# Designing a minibinder for a Pseudoroseomonas DUF2924 protein

The target is a DUF2924 domain-containing protein from Pseudoroseomonas.

Target sequence: MSDLKNSTADFTDDGAWMRSQLERIGETQAGLARFLQRNGDNRELTNIERSIRRMTAGDARVSGEMRAILGILRKRHERAAYQAQFLDWDDVDGVPTATTHDGYTLRITPQKGSRWLAQVDHHGTGYSVTFRPWEASVEKAKAVAMSMLDEARRRPETGR

Starting binder: SKEEEMKELWKEMQVLQGEIYMAEKMLRNSKMDDDDREALKKILDRLLAKKKKVQDEEDELFDEIMEERDRDDDDDEDEDRRRRRR

In silico complex, binder last:
Amino acid sequence: MSDLKNSTADFTDDGAWMRSQLERIGETQAGLARFLQRNGDNRELTNIERSIRRMTAGDARVSGEMRAILGILRKRHERAAYQAQFLDWDDVDGVPTATTHDGYTLRITPQKGSRWLAQVDHHGTGYSVTFRPWEASVEKAKAVAMSMLDEARRRPETGR
Amino acid sequence: SKEEEMKELWKEMQVLQGEIYMAEKMLRNSKMDDDDREALKKILDRLLAKKKKVQDEEDELFDEIMEERDRDDDDDEDEDRRRRRR
């Protein structure tokens, strides 16, 4: 029977916790790896991804540094999600839509596979600002759209 | 409450965003009299300064809200999923 040598779940609780945090944030393992690389991790992306996979599988401990990083990402998600709730979302043919006083329109468009696309347009200039990667839930897509709006508003030349 | 304060700051920010947008749009009009343009630039500078002040207040208040929720909701967040084995 193989459980005789199954050193079980060395960091199973850590792994479960980390998977739960990524799900709450709406972040994929690949997305977290890219975030780490952008923020100073010098490893090749595939090595970062392997390290994350080992942590989420319970094969490696989740370090204090990783816990702090996930805390930062959770707070960013919660801020955007919190502020997105103040927008007056209207369901336009199955597409949650919000507008702002300074000419932005935010749309959360359903896609195949139960995914959602966040889109922010500025109708005063007549073009879409960005398309975001596919998101797994409406709430996460709204948070992304709010983040995109905040960034557009912060740019001196384009945020007006 | 802090949540009510946050919503008030949000509303103030939305008004400011609209006012700044209109002022910037008007300044792009090259036919405006120079004296009127200078007066509008001063108004825009004041609006931008107020926007920064409101933004700083939003940031600080949000950190306070999340700190309070972290203390209050850590256990509830785990228990609120009904069952931890989900």

All structures and binding effects here are computed, not measured.

## Step 1: Q14W and Q55F

Binder Q14, in helix 1, hydrogen-bonds to target R153, while Q55, in helix 2, only grazes target R79 and R154. Are Q14W and Q55F predicted to strengthen or weaken the complex?

They weaken it greatly, and the starting binder remains the template. No reliable bound arrangement emerges. Bulky rings may fit poorly in these polar surroundings, but neither replacement can be blamed individually.

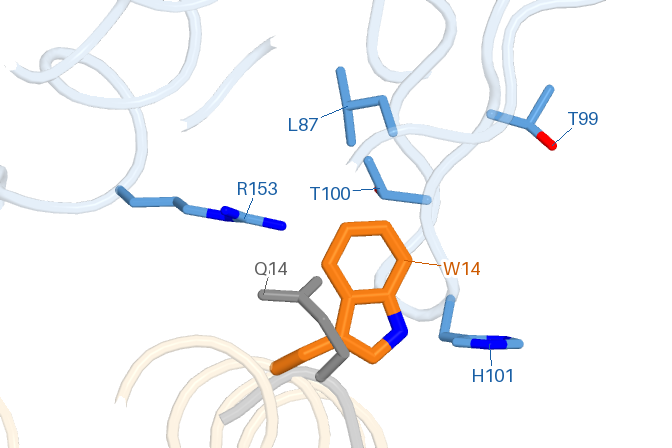
Q14W near target L87, T99, T100, H101 and R153, with the old side chain gray, the new one orange and target residues blue. Dashes in these pictures mark polar contacts in a single prediction; a bond that most other predictions lack is treated as absent in the text.

## Step 2: W10L and R69Y

Binder W10, in helix 1, rests against target Q83, F86, L87 and M146; R69, in helix 2, brushes target Y82. Do W10L and R69Y favour or disfavour predicted binding?

They disfavour it and are dropped. The binder's placement becomes uncertain. Leucine may cover this largely hydrophobic patch less well than an aromatic ring, though R69Y could also be responsible.

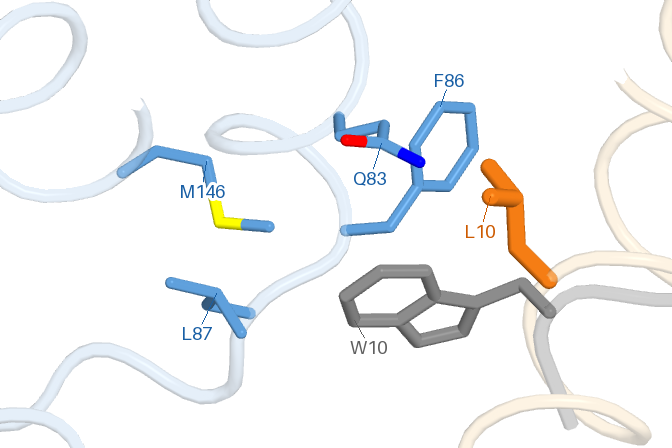
W10L beside target Q83, F86, L87 and M146.

## Step 3: K7Y

Binder K7, in helix 1, lies against target F86. Is K7Y expected to make the binder stickier?

Yes, stickier, and this variant becomes the template. Y7 keeps the F86 contact, and binder M6 now also reaches target R79 and Q83. Tyrosine's ring probably offers the phenylalanine a broader, more rigid surface than a flexible lysine does.

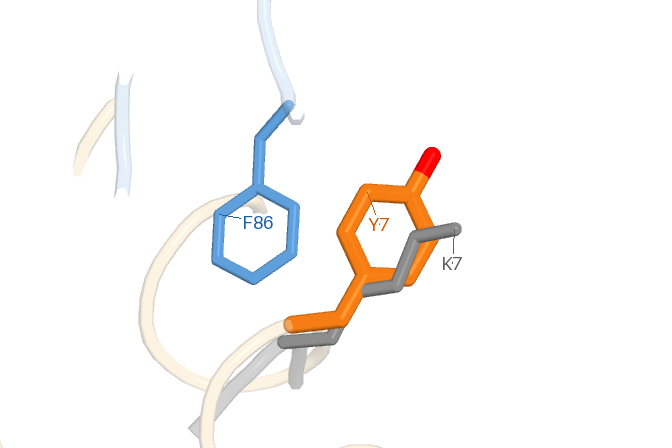
K7Y beside target F86.

## Step 4: R82A

Binder R82, late in helix 2, has no lasting contact with the target. Is the R82A variant predicted to bind more tightly than the template?

No, about as tightly, so it is not kept. Alanine makes no steady contact either, suggesting that this side chain contributes little.

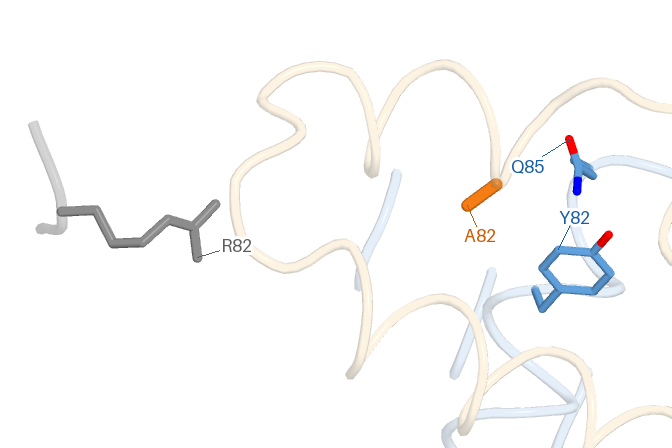
R82A with target Y82 and Q85, the old binder superimposed on the new pose.

## Step 5: R28S and R82A

Neither binder R28, in helix 1, nor R82 touches the target consistently. Briefly, what do R28S and R82A do to predicted binding?

Next to nothing, and the template stays. Neither new residue engages the target. Binder W10 loses touch with target M146, apparently at little cost.

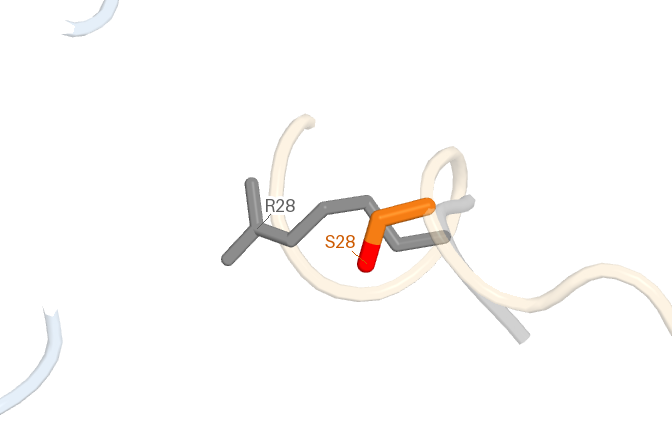
R28S, with no target residue near enough to draw.

## Step 6: I65V and M66F

In binder helix 2, I65 packs against target Y82, while M66 has no regular partner. Do I65V and M66F strengthen or weaken the modelled complex?

They weaken it and are discarded. The binder shifts: V65 no longer holds Y82, and F66 meets target K75 and E78. Binder E58 gains a hydrogen bond to target Q83, and binder D70 a salt bridge to target R74. However, binder M6 leaves target R79 and Q83, and binder F62 leaves target E78. The new contacts seemingly fail to repay the lost packing, though the replacements' effects cannot be separated.

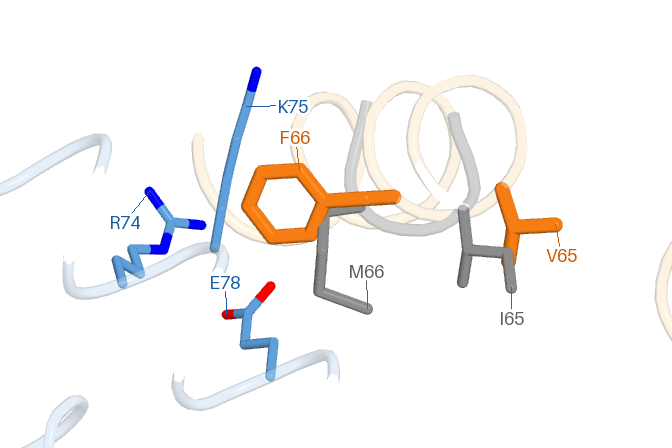
M66F and I65V with target R74, K75 and E78, the old binder superimposed on the new pose.

## Step 7: Q17M

Binder Q17, in helix 1, sits against target D102 and R153. Is Q17M expected to favour or disfavour binding?

Neither, it seems, and the template is unchanged. Methionine touches the same residues, so length may matter more here than polarity. Binder M6 loses target R79 and Q83, which suggests those contacts were not the main benefit of K7Y.

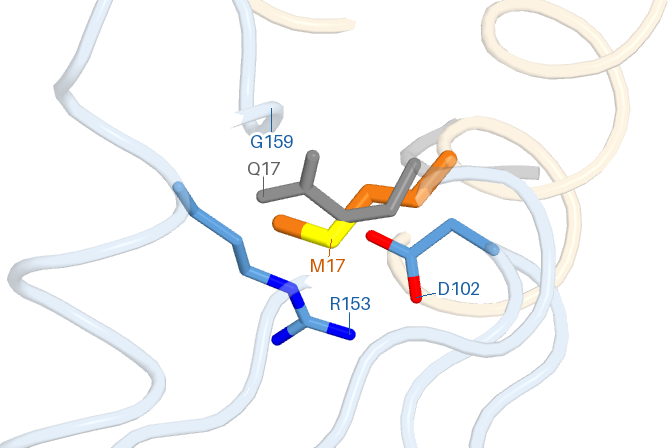
Q17M near target D102, R153 and G159.

## Step 8: W10F and Q17M

Binder W10 occupies the patch around target Q83, F86 and L87, and Q17 adjoins target D102 and R153. Are W10F and Q17M predicted to make the binder stickier?

Yes, and both enter the template. F10 packs against target Q83, F86, L87 and M146, while M17 keeps glutamine's partners. Since Q17M alone was neutral, W10F is the likelier cause, alone or in combination. The contacts do not explain the gain; perhaps the smaller ring fits more comfortably while remaining aromatic.

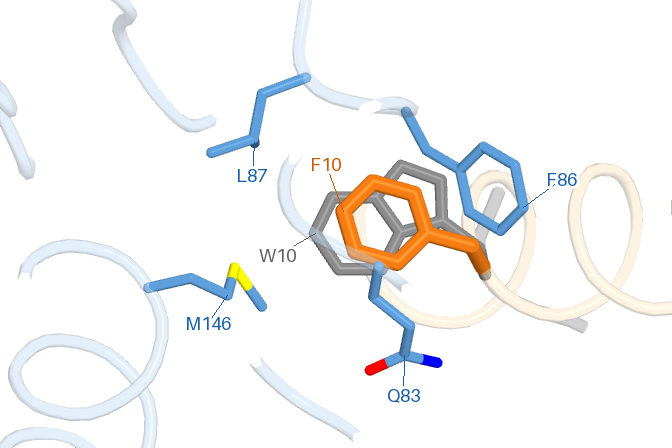
W10F beside target Q83, F86, L87 and M146.

## Step 9: Q14D

Binder Q14 offers a hydrogen bond to target R153. Is the Q14D variant expected to bind more tightly than the template?

Yes, more tightly, and it becomes the new template. D14 forms a salt bridge with R153, nestles against target T100 and H101, and hydrogen-bonds to H101's side chain and backbone. This network probably outweighs repulsion from nearby target D102. Elsewhere, binder K51 gains a hydrogen bond to the R153 backbone and binder E58 packs against target R79, while binder E24 leaves target R160.

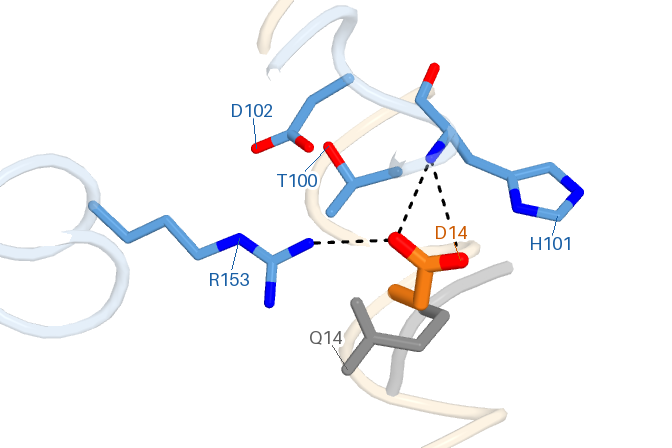
Q14D among target T100, H101, D102 and R153.

## Step 10: E77D

Binder E77, in helix 2, has no stable target partner. In short, how does E77D affect predicted binding?

It has no appreciable effect and is left out. Aspartate keeps the charge and likewise stays clear of the target.

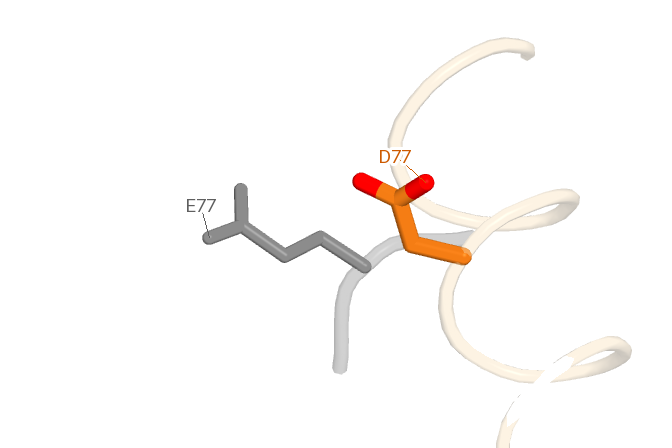
E77D, with no target residue within drawing range.

## Step 11: E3H and R81I

Binder E3, early in helix 1, skims target Y82 and F86; R81, in helix 2, makes no steady contact. Do E3H and R81I strengthen or weaken the computed complex?

They do neither, so the template stands. H3 hydrogen-bonds to Y82 and leans on F86, while I81 finds no partner. Contacts at this exposed edge may be worth little.

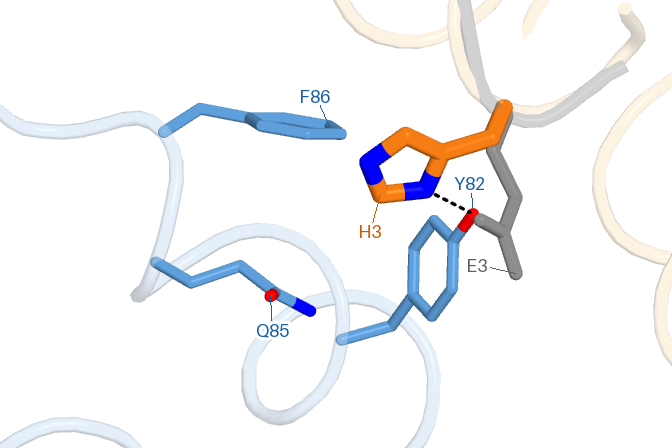
E3H near target Y82, Q85 and F86.

## Step 12: D14L

Binder D14 ties together target T100, H101 and R153. Does D14L favour or disfavour binding in the prediction?

It strongly disfavours it, and D14 stays. The complex has no dependable pose. Leucine is similar in shape to aspartate but forms neither side-chain hydrogen bonds nor salt bridges, so the polar chemistry is probably what counts.

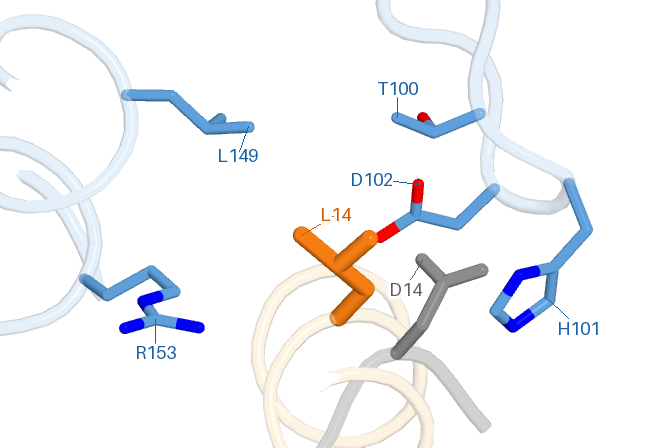
D14L with target T100, H101, D102, L149 and R153.

## Step 13: R85V

Binder R85, in the tail after helix 2, does not settle against the target. Is R85V predicted to make the binder stickier?

No, about equally sticky, and it is not adopted. Valine also remains unengaged, presumably because the tail lies outside the interface.

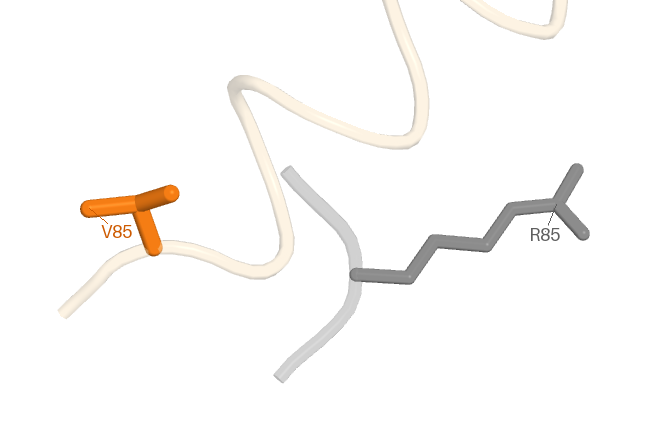
R85V, with the old binder superimposed on the new pose and no target residue close enough to show.

## Step 14: V15R

Binder V15 neighbours D14 in helix 1 but lacks a steady target contact. Is the V15R variant expected to bind more tightly than the template?

No, roughly as tightly, so valine is retained. Arginine finds no partner either. Successive helix residues point in different directions, and this one probably faces away.

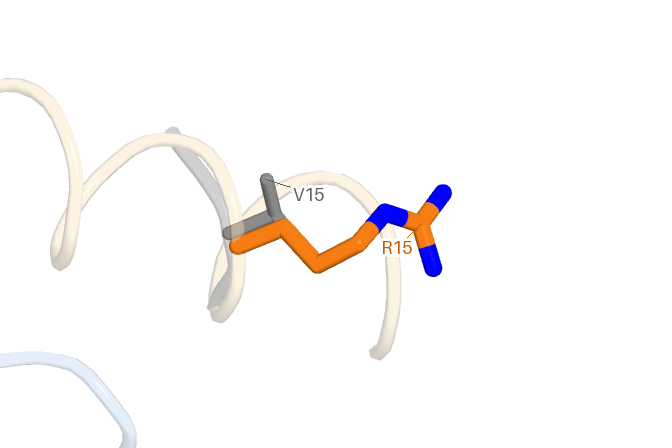
V15R, with no target residue near enough to appear.

## Step 15: E3R

Binder E3 only lightly meets target Y82 and F86. Put briefly, what does E3R mean for predicted binding?

Essentially no change, and the template stays. R3 hydrogen-bonds to target Q85 and rests on F86, while binder E58 loses its packing and salt bridge with target R79. These changes may cancel, or position 3 may simply matter little, as histidine there also suggested.

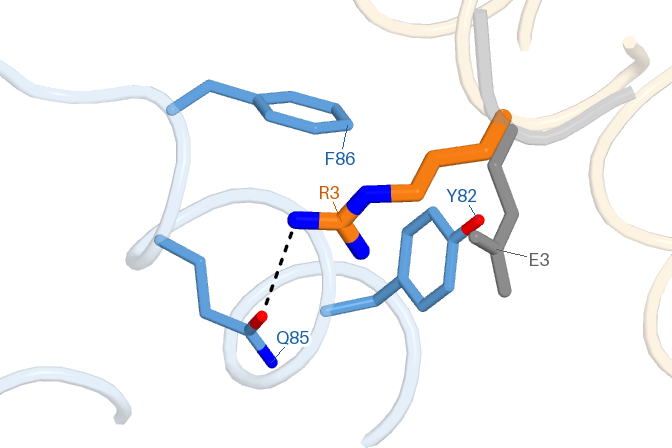
E3R near target Y82, Q85 and F86.

## Step 16: D14R

Binder D14 pairs with target R153 and bonds to target H101, close to target D102. Is D14R predicted to strengthen or weaken the complex?

It weakens it sharply and is rejected. No trustworthy placement is found. Although arginine could in principle pair with D102, it is probably too long for the site and repelled by R153.

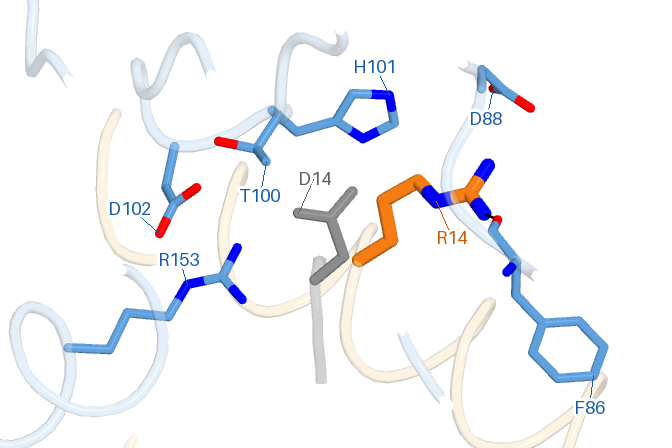
D14R with target F86, D88, T100, H101, D102 and R153.

## What does this target want from a binder?

The best design carries K7Y, W10F, Q14D and Q17M. It has a confidently modelled interface and is predicted to bind far better than the starting binder.

Final binder: SKEEEMYELFKEMDVLMGEIYMAEKMLRNSKMDDDDREALKKILDRLLAKKKKVQDEEDELFDEIMEERDRDDDDDEDEDRRRRRR

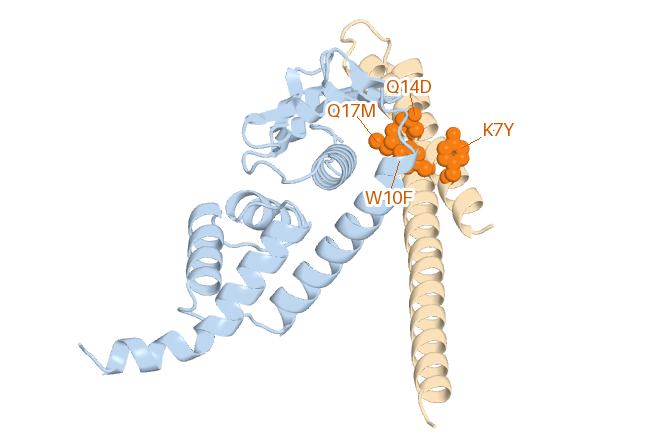
The final complex, with the target pale blue, the binder pale orange and side chains that differ from the start as orange spheres.

The predictions favour aromatic residues at binder positions 7 and 10: tyrosine against target F86, and phenylalanine in the patch formed by target Q83, F86, L87 and M146. At position 14 they favour a short, acidic side chain that can engage both target H101 and R153. Position 17 accepts glutamine or methionine, with methionine present in the best design.

Around these positions, binder M6, F62 and I65 pack against target Y82, and binder Y21 against target D102 and H122. Salt bridges link binder E58 and D59 to target R79, binder D63 to target K75, and binder R28 to target E157, although none of these supporting contacts was individually shown to be necessary.

Above all, the predictions argue against leucine or arginine at position 14. They also disfavour the pairs Q14W with Q55F, W10L with R69Y, and I65V with M66F. The replacements tried at binder positions 3, 15, 28, 77, 81, 82 and 85 make little predicted difference.